# Substitutions in a minibinder against a Borreliaceae nucleoside 2-deoxyribosyltransferase superfamily protein

The target is a Borreliaceae protein of the nucleoside 2-deoxyribosyltransferase superfamily.

Target sequence: MKIYLASPFFKEEEIKLRDEVLKFLEEFNLEVFSPEHHAVKKMGLLEKVDYKFANRDIREKIREVDLKELVSSDIVLALVNYVDSGTAYERGFAFAKKIPSIDFFKDKQDSDFYNLMYSDCAAAFSNYKDLREGILTFKELWIKFKGDNENFRTFFDYLKAKLGNKLKKIFTTLPANEKCGC

Starting binder: MSPEERVRRAMDRSFDDFMRAFAQLDARGGSEEEAEALVAAFIKSFRAFRRELRAIAEAEARRRRRSR

The predicted pose of the binder on its target:
């Protein structure tokens, strides 16, 4: 399963959250693409490129790599703690391509901080415990489609067409731990 | 058959049953409430199978640590 990590990386707090999430994602043994880290490597550049100050030709090539990687991804994971036009663009692109998205809103107590244009996500989580359970659920579903991302997208698009925002509630709701599985 | 294989086969049957049930519900114009209940029950069941697989893996790890 491949995850496209949609997140800002221009301020110290944004970089810190992205790097923390990248480290968290290592436990799942998944392919992860992060625009800043992995786009430079795919272009064969030896040094970190600052997207804000890169020349126009480099920025256009980075954009091409990022969009190619996004289109080939099974899931978009968006870090939505900070307002960022790049993240919003990528989430909108995922919506148009019917790629299911997960929004991560670390340490916030409700989704009132969402831009209304983000309301189409498949699930939204505010902590790593819940995000872990969400990612594992999507990974097991993806296995049922044998790595066919077109069939995986069609499945989620079909459910979303029937359920609308209720689909998000289903995938976001934690199982009640009122009974021990002993 | 291993305990893991037994659980994975049960997950496959549950998934196939869900896909058929959802297609039948959609074909007869079932309500949004019916669809929500069906999908919610499936996801709850699917997560329960995943927890069972994790418990199997943990039990195997404990057995490998025992030595004679």
């Amino acid at each position: 399963m491949k995850i496209y990590l949609a997140s800002p990386f221009f301020k110290e707090e944004e970089i810190k959250l992205r790097d923390e999430v990248l480290k968290f994602l290592e436990e799942f043994n998944l392919e992860v693409f992060s625009p800043e880290h992995h786009a430079v490597k795919k272009m064969g550049l030896l040094e970190k490129v600052d997207y804000k100050f890169a020349n126009r030709d480099i920025r256009e090539k980075i954009r091409e790599v990022d969009l190619k990687e996004l289109v080939s991804s099974d899931i978009v994971l968006a870090l939505v703690n900070y307002v960022d036009s790049g993240t919003a663009y990528e989430r909108g692109f995922a919506f148009a391509k019917k790629i299911p998205s997960i929004d991560f809103f670390k340490d916030k107590q409700d989704s009132d901080f969402y831009n209304l244009m983000y309301s189409d996500c498949a699930a939204a989580f505010s902590n790593y415990k819940d995000l872990r359970e969400g990612i594992l659920t999507f990974k097991e579903l993806w296995i049922k489609f044998k790595g066919d991302n077109e069939n995986f997208r069609t499945f989620f698009d079909y459910l979303k067409a029937k359920l609308g925002n209720k689909l998000k509630k289903i995938f976001t709701t934690l199982p009640a731990n009122e009974k021990c599985g002993c | 058959m291993s305990p893991e294989e037994r659980v994975r086969r049960a997950m496959d049957r549950s998934f196939d049953d869900f896909m058929r049930a959802f297609a039948q519900l959609d074909a007869r114009g079932g309500s949004e409430e019916e669809a929500e209940a069906l999908v919610a029950a499936f996801i709850k069941s699917f997560r329960a199978f995943r927890r069972e697989l994790r418990a199997i893996a943990e039990a195997e790890a404990r057995r490998r640590r025992r030595s004679r």

All structures and outcomes here are computational predictions, untested by experiment.

## Design 1: Phe22→Leu

Phe22→Leu, in the binder's first helix, is computed to be favorable. The phenylalanine lies against the target's Tyr158, Leu159 and Lys162, whereas leucine touches only Tyr158. Fewer contacts do not explain an improvement, though a smaller hydrophobic side chain may sit more comfortably against this target helix. This design becomes the reference.

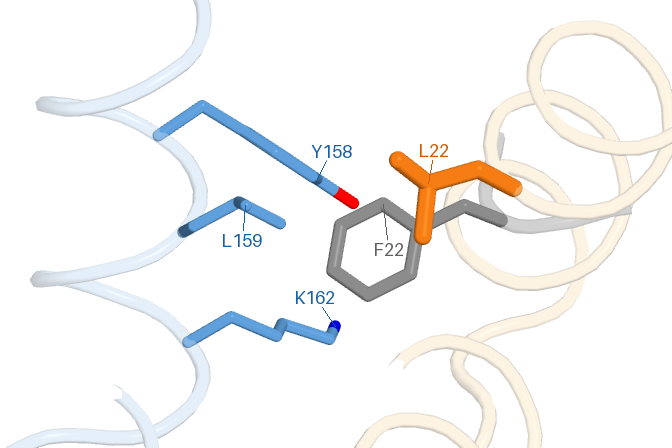
Phe22→Leu beside Tyr158, Leu159 and Lys162, with the old side chain gray, the new one orange and target residues blue. In every panel, a dashed line is a polar contact in that particular model; some don't hold up in repeat predictions, and the text doesn't count them.

## Design 2: Met11→Ser, Phe46→Trp and Arg50→Thr

Met11→Ser in the first helix, with Phe46→Trp and Arg50→Thr in the second, leaves the score essentially unchanged. Serine gives up methionine's marginal contacts, while tryptophan covers the target's Glu140, Leu141 and Lys144 as phenylalanine does. Threonine stays against the target's Leu136 and Glu140 but cannot replace the salt bridge to Glu133. Gains and losses may cancel, and the reference stands.

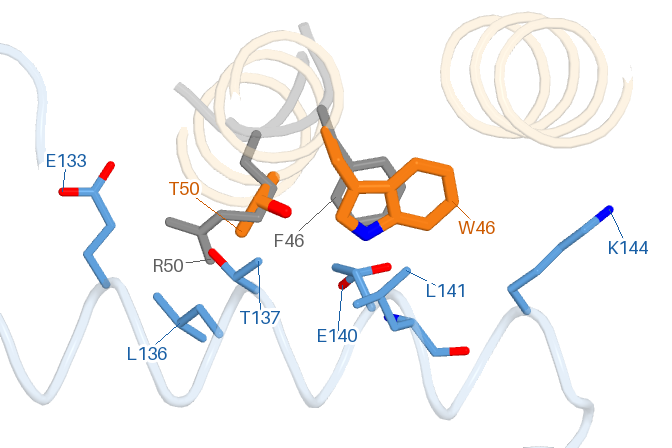
Phe46→Trp and Arg50→Thr with target residues including Glu133, Glu140, Leu141 and Lys144.

## Design 3: Ile43→Leu

Ile43→Leu, in the second helix, is computed to be neutral. Both isomers rest on the target's Ile170 and Phe171, so this hydrophobic patch seems indifferent to where the side chain branches. The substitution is not retained.

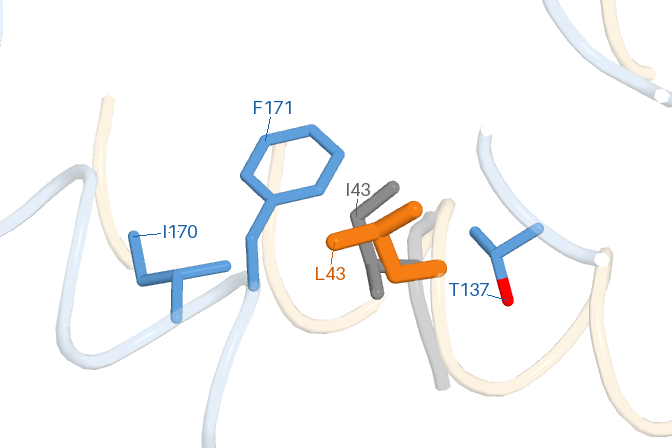
Ile43→Leu near the target's Thr137, Ile170 and Phe171.

## Design 4: Leu22→Glu and Phe46→Pro

Together, Leu22→Glu and Phe46→Pro are far inferior by the score. The binder can no longer be placed reliably, so there are no new contacts to interpret. Glutamate puts a charge where leucine meets the target's Tyr158, and proline removes an aromatic ring while probably disrupting the second helix. Either could be responsible, and both are dropped.

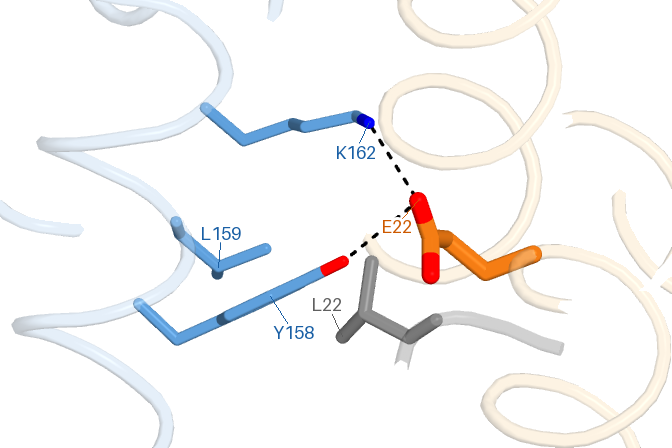
Leu22→Glu at the target's Tyr158, Leu159 and Lys162.

## Design 5: Arg50→Lys

The substitution Arg50→Lys is computed to be unfavorable and is rejected. Lysine preserves the salt bridge to the target's Glu133 and the packing against Leu136 and Glu140, even adding a hydrogen bond to Thr137. Elsewhere, binder Met19 loses the target's Phe145. The local contacts do not explain the result, particularly as threonine is tolerated here in design 2.

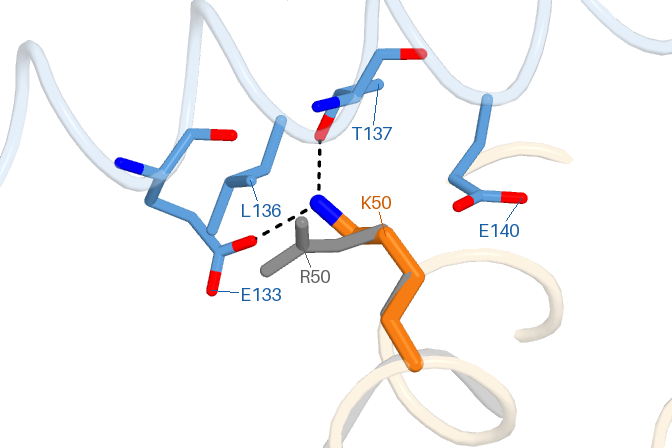
Arg50→Lys among the target's Glu133, Leu136, Thr137 and Glu140.

## Design 6: Glu32→Arg

Glu32→Arg, in the loop between the binder's helices, makes no real difference to the score. Glutamate pairs with the target's Lys166, whereas arginine hydrogen-bonds to the Lys162 backbone and leans on Leu163. Binder Glu36 also loses its bridge to Lys166, suggesting that these ion pairs are replaceable. The reference keeps Glu32.

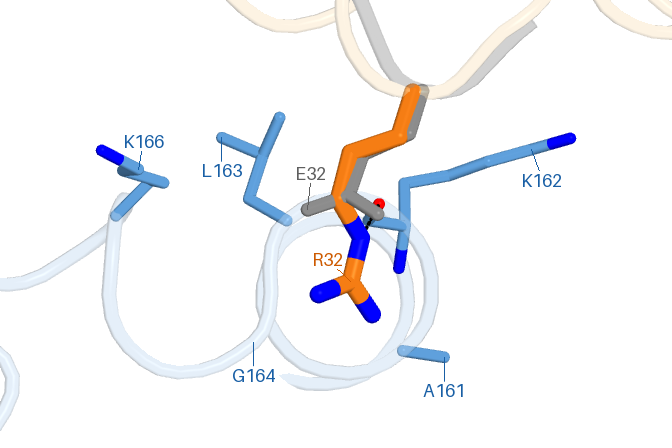
Glu32→Arg near the target's Lys162, Leu163 and Lys166.

## Design 7: Ala35→Phe, Ile43→Leu and Arg47→Lys

With Ala35→Phe, Ile43→Leu and Arg47→Lys, all in the second helix, the design is superior by the score. Phe35 offers the target's Lys162 a broader nonpolar surface than alanine does, and Leu43 adds Leu174 to its contacts with Ile170 and Phe171. Lys47 gives up arginine's hydrogen bonds to the target backbone at Ile170, Phe171 and Thr173, merely grazing Leu174 through Asn177.

Ile43→Leu alone is neutral in design 3, which points to the other two substitutions or to the combination. All three enter the reference.

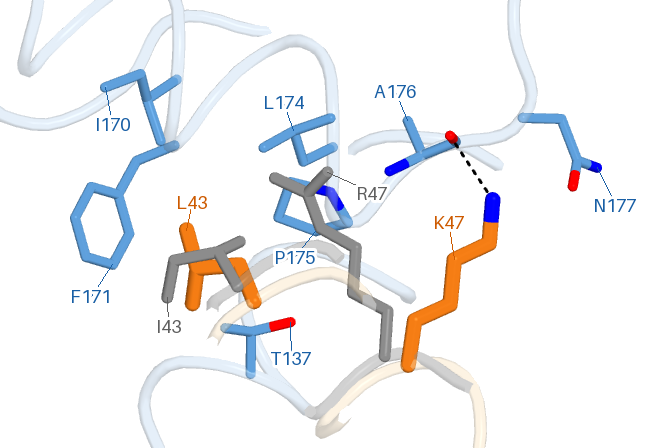
Arg47→Lys and Ile43→Leu with target residues including Ile170, Phe171, Leu174 and Pro175.

## Design 8: Arg54→Glu

The score is about level after Arg54→Glu, further along the second helix. Arginine pairs with the target's Glu133, and glutamate pairs instead with neighboring Arg132. With partners of both signs available, this position apparently accepts either charge. Arg54 stays.

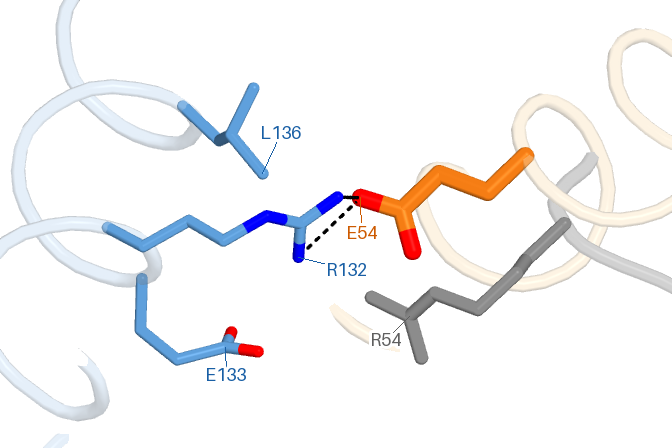
Arg54→Glu beside the target's Arg132, Glu133 and Leu136.

## Design 9: Lys44→Arg

Lys44→Arg, also in the second helix, has no appreciable computed effect. Lysine lies against the target's Leu174, which arginine only brushes. That contact probably contributes little, and the reference is unchanged.

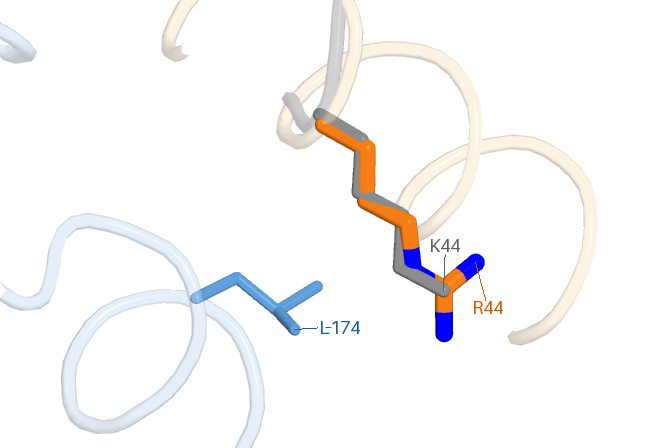
Lys44→Arg next to the target's Leu174.

## Design 10: Glu36→Pro and Lys47→Glu

The pair Glu36→Pro and Lys47→Glu is computed to be favorable. Position 36 trades its salt bridge to the target's Lys166 and its contact with Ile170 for proline packing against Leu163 and Lys166. It lies near the start of the second helix, where proline is more easily accommodated than mid-helix.

Glu47 replaces lysine's glancing contacts with a hydrogen bond to the target's Thr137 and packing against Thr137 and Pro175. Binder Ala40 also regains Ile170, and Arg50 gains a hydrogen bond to the Glu133 backbone. The helix may be better seated, though neither substitution can be credited alone. This is the new reference.

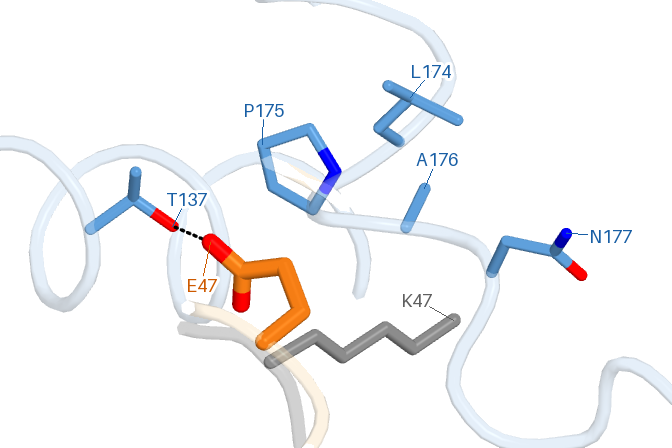
Lys47→Glu between the target's Thr137 and the stretch from Leu174 to Asn177.

## Design 11: Pro36→Glu and Phe46→Leu

Combining Pro36→Glu with Phe46→Leu gives a design that is inferior by the score. Glu36 recovers its bridge to the target's Lys166. Phenylalanine at 46 spans the target's Thr137, Glu140, Leu141 and Lys144, but leucine hardly reaches the first two and misses the rest. The restored ion pair may not compensate for that lost packing, and neither substitution is kept.

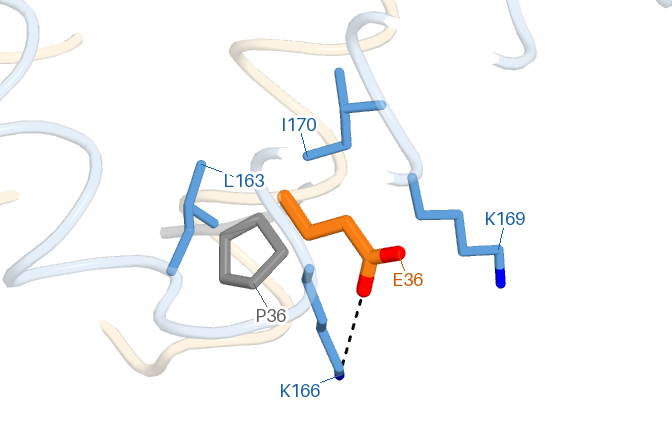
Pro36→Glu near the target's Leu163, Lys166 and Ile170.

## Design 12: Ala40→Val, Glu47→Lys and Arg54→Glu

Ala40→Val, Glu47→Lys and Arg54→Glu are jointly computed to be unfavorable. Val40 adds the target's Leu174 to its contact with Ile170, but binder Leu43 loses Ile170. Lys47 abandons the target's Thr137 for the backbone of Pro175 and Asn177, and Glu54 forfeits salt bridges to Glu133 and Glu178. Any of these could contribute, and the reference stands.

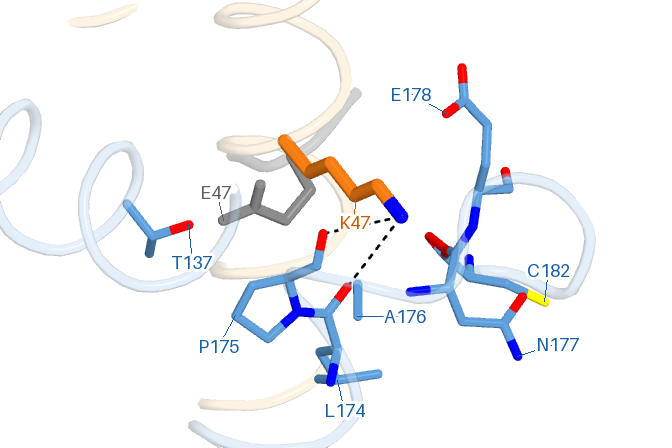
Glu47→Lys with the target's Thr137, Pro175, Asn177 and Glu178.

## Design 13: Phe46→Leu

On its own, Phe46→Leu is inferior by the score and is discarded. Leucine only skims the target's Thr137, Glu140 and Leu141 and loses Lys144. Binder Arg8, Met11 and Ala40 also lose their contacts with Glu140, Lys144 and Ile170, respectively. The ring probably helps seat both helices, and this substitution could by itself account for design 11.

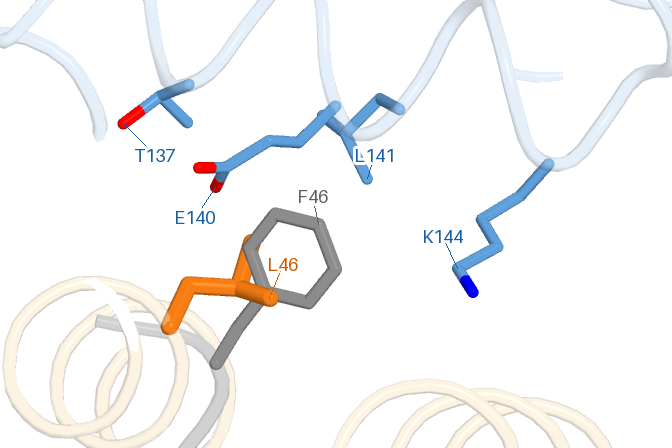
Phe46→Leu facing the target's Thr137, Glu140, Leu141 and Lys144.

## Design 14: Phe46→Leu and Glu47→Lys

Phe46→Leu paired with Glu47→Lys is computed to be unfavorable. Leu46 retains only the target's Leu141, while Lys47 keeps Pro175 but exchanges the Thr137 hydrogen bond for one to the Ala176 backbone. Lysine does not rescue the leucine variant, although its own cost cannot be separated out. Neither is adopted.

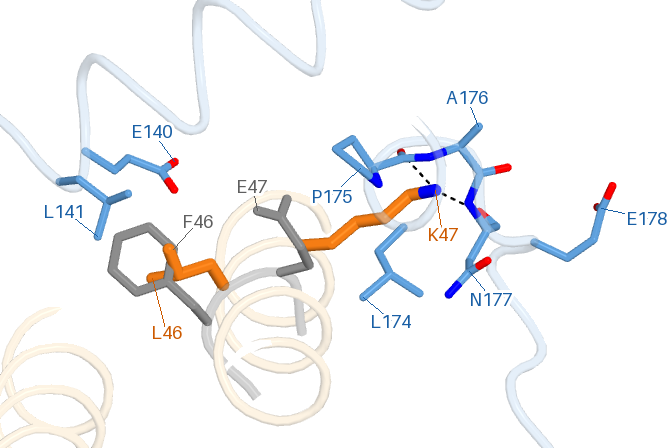
Glu47→Lys and Phe46→Leu with target residues including Leu141, Pro175 and Ala176.

## Design 15: Pro36→Glu, Glu47→Lys and Glu58→Ala

The design carrying Pro36→Glu, Glu47→Lys and Glu58→Ala is inferior by the score. Position 58, late in the second helix, has no stable target contact with either side chain. The other two substitutions undo design 10, restoring the bridge to the target's Lys166 but losing the hydrogen bond to Thr137. This supports Pro36 and Glu47 as a pair, and the reference keeps them.

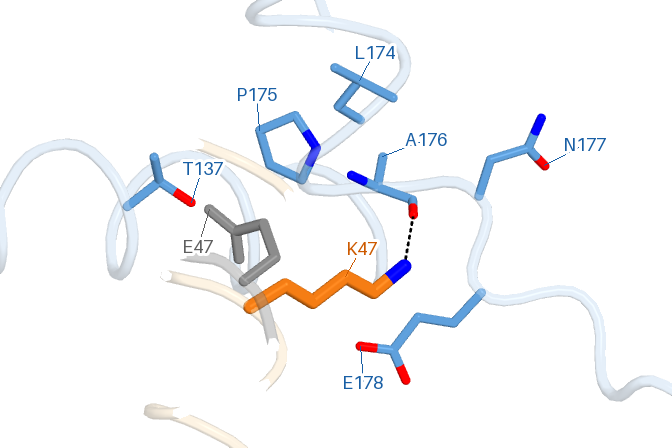
Glu47→Lys near the target's Thr137, Leu174, Pro175 and Asn177.

## Design 16: Phe46→Leu, Glu47→Lys and Arg54→Glu

As a set, Phe46→Leu, Glu47→Lys and Arg54→Glu are computed to be unfavorable. Leu46 holds only the target's Glu140 and Leu141, Lys47 turns from Thr137 to the Pro175 backbone, and Glu54 swaps Glu133 and Glu178 for Arg132. Binder Arg50 and Arg51 form new salt bridges, but these apparently cannot offset the losses. The set is rejected.

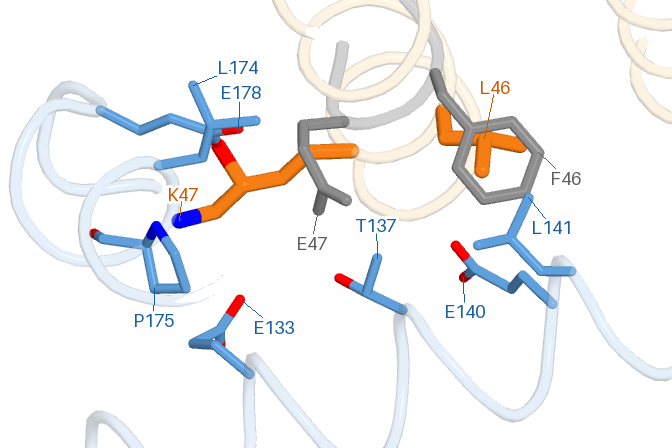
Glu47→Lys and Phe46→Leu with target residues including Thr137, Glu140, Leu141 and Pro175.

## Design 17: Gly30→Ala

Gly30→Ala, in the binder's loop, scores much like the reference. Neither residue makes a lasting target contact, and the loop seems to tolerate the added methyl group. Glycine is retained.

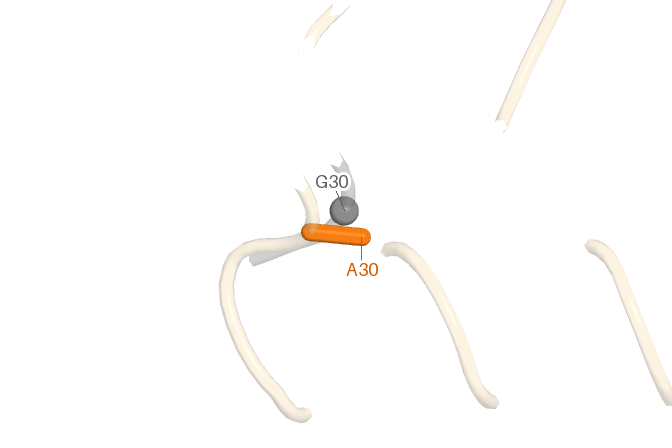
Gly30→Ala, with no target residue close enough to be drawn.

## Design 18: Phe46→Tyr

Phe46→Tyr is computed to be strongly unfavorable and is not kept. Tyrosine still touches the target's Glu140 and Lys144 but loses Thr137 and Leu141. Binder Glu47 loses its hydrogen bond to Thr137 and sits close to the like-charged Glu133. Since the larger tryptophan is tolerated in design 2, bulk alone is an unlikely cause. More plausibly, the hydroxyl at the ring's tip is poorly accommodated near Leu141.

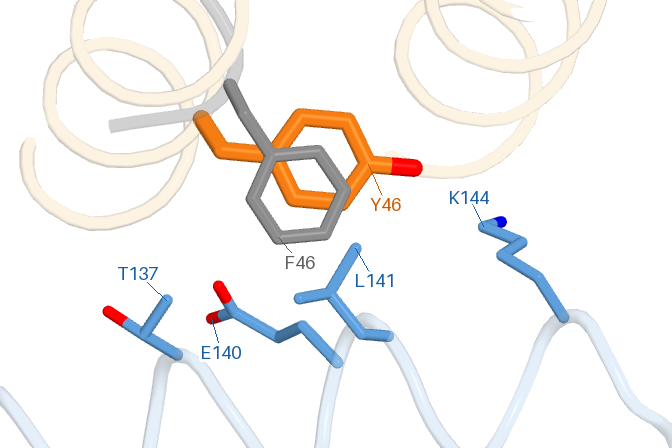
Phe46→Tyr against the target's Thr137, Glu140, Leu141 and Lys144.

## The best design

Design 10 is the best overall, far superior to the start by the score and with a confidently predicted interface. It carries Phe22→Leu, Ala35→Phe, Glu36→Pro, Ile43→Leu and Arg47→Glu.

Final binder: MSPEERVRRAMDRSFDDFMRALAQLDARGGSEEEFPALVAAFLKSFEAFRRELRAIAEAEARRRRRSR

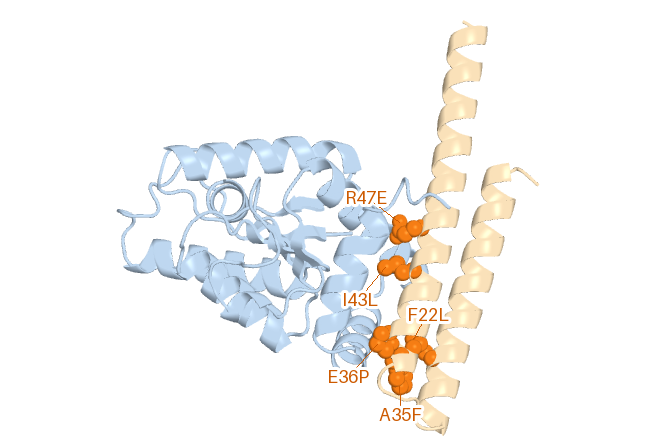
The final complex, with the target pale blue, the binder pale orange and side chains that differ from the start as orange spheres.

## What the predictions favor against this target

The predictions favor a hydrophobic face built from both binder helices. Its clearest requirement is an aromatic ring at 46, over the target's Thr137, Glu140, Leu141 and Lys144. Phenylalanine is the best-supported choice, with tryptophan tolerated in one combination. Leucine is preferred to phenylalanine at 22, against Tyr158, and either leucine or isoleucine suits 43, against Ile170 and Phe171. Binder Phe15, Phe18, Met19, Val39 and Phe42 add packing but are never varied.

Around this face, the favored designs place Phe35 against the target's Lys162, Pro36 against Leu163 and Lys166, and Glu47 in a hydrogen bond with Thr137, each supported only in combination. Arginine is preferred to lysine at 50, beside Glu133. Binder Arg8, Asp12 and Asp26 pair with the target's Glu140, Lys144 and Lys162, although their importance is untested. Single substitutions at binder positions 30, 32, 44 and 54 change little.

The predictions argue against leucine and especially tyrosine at 46, against combining Glu22 with Pro46, and against trading aromatic packing for extra salt bridges. Every design that returns Glu47 to lysine is also inferior, though that substitution is never tested alone.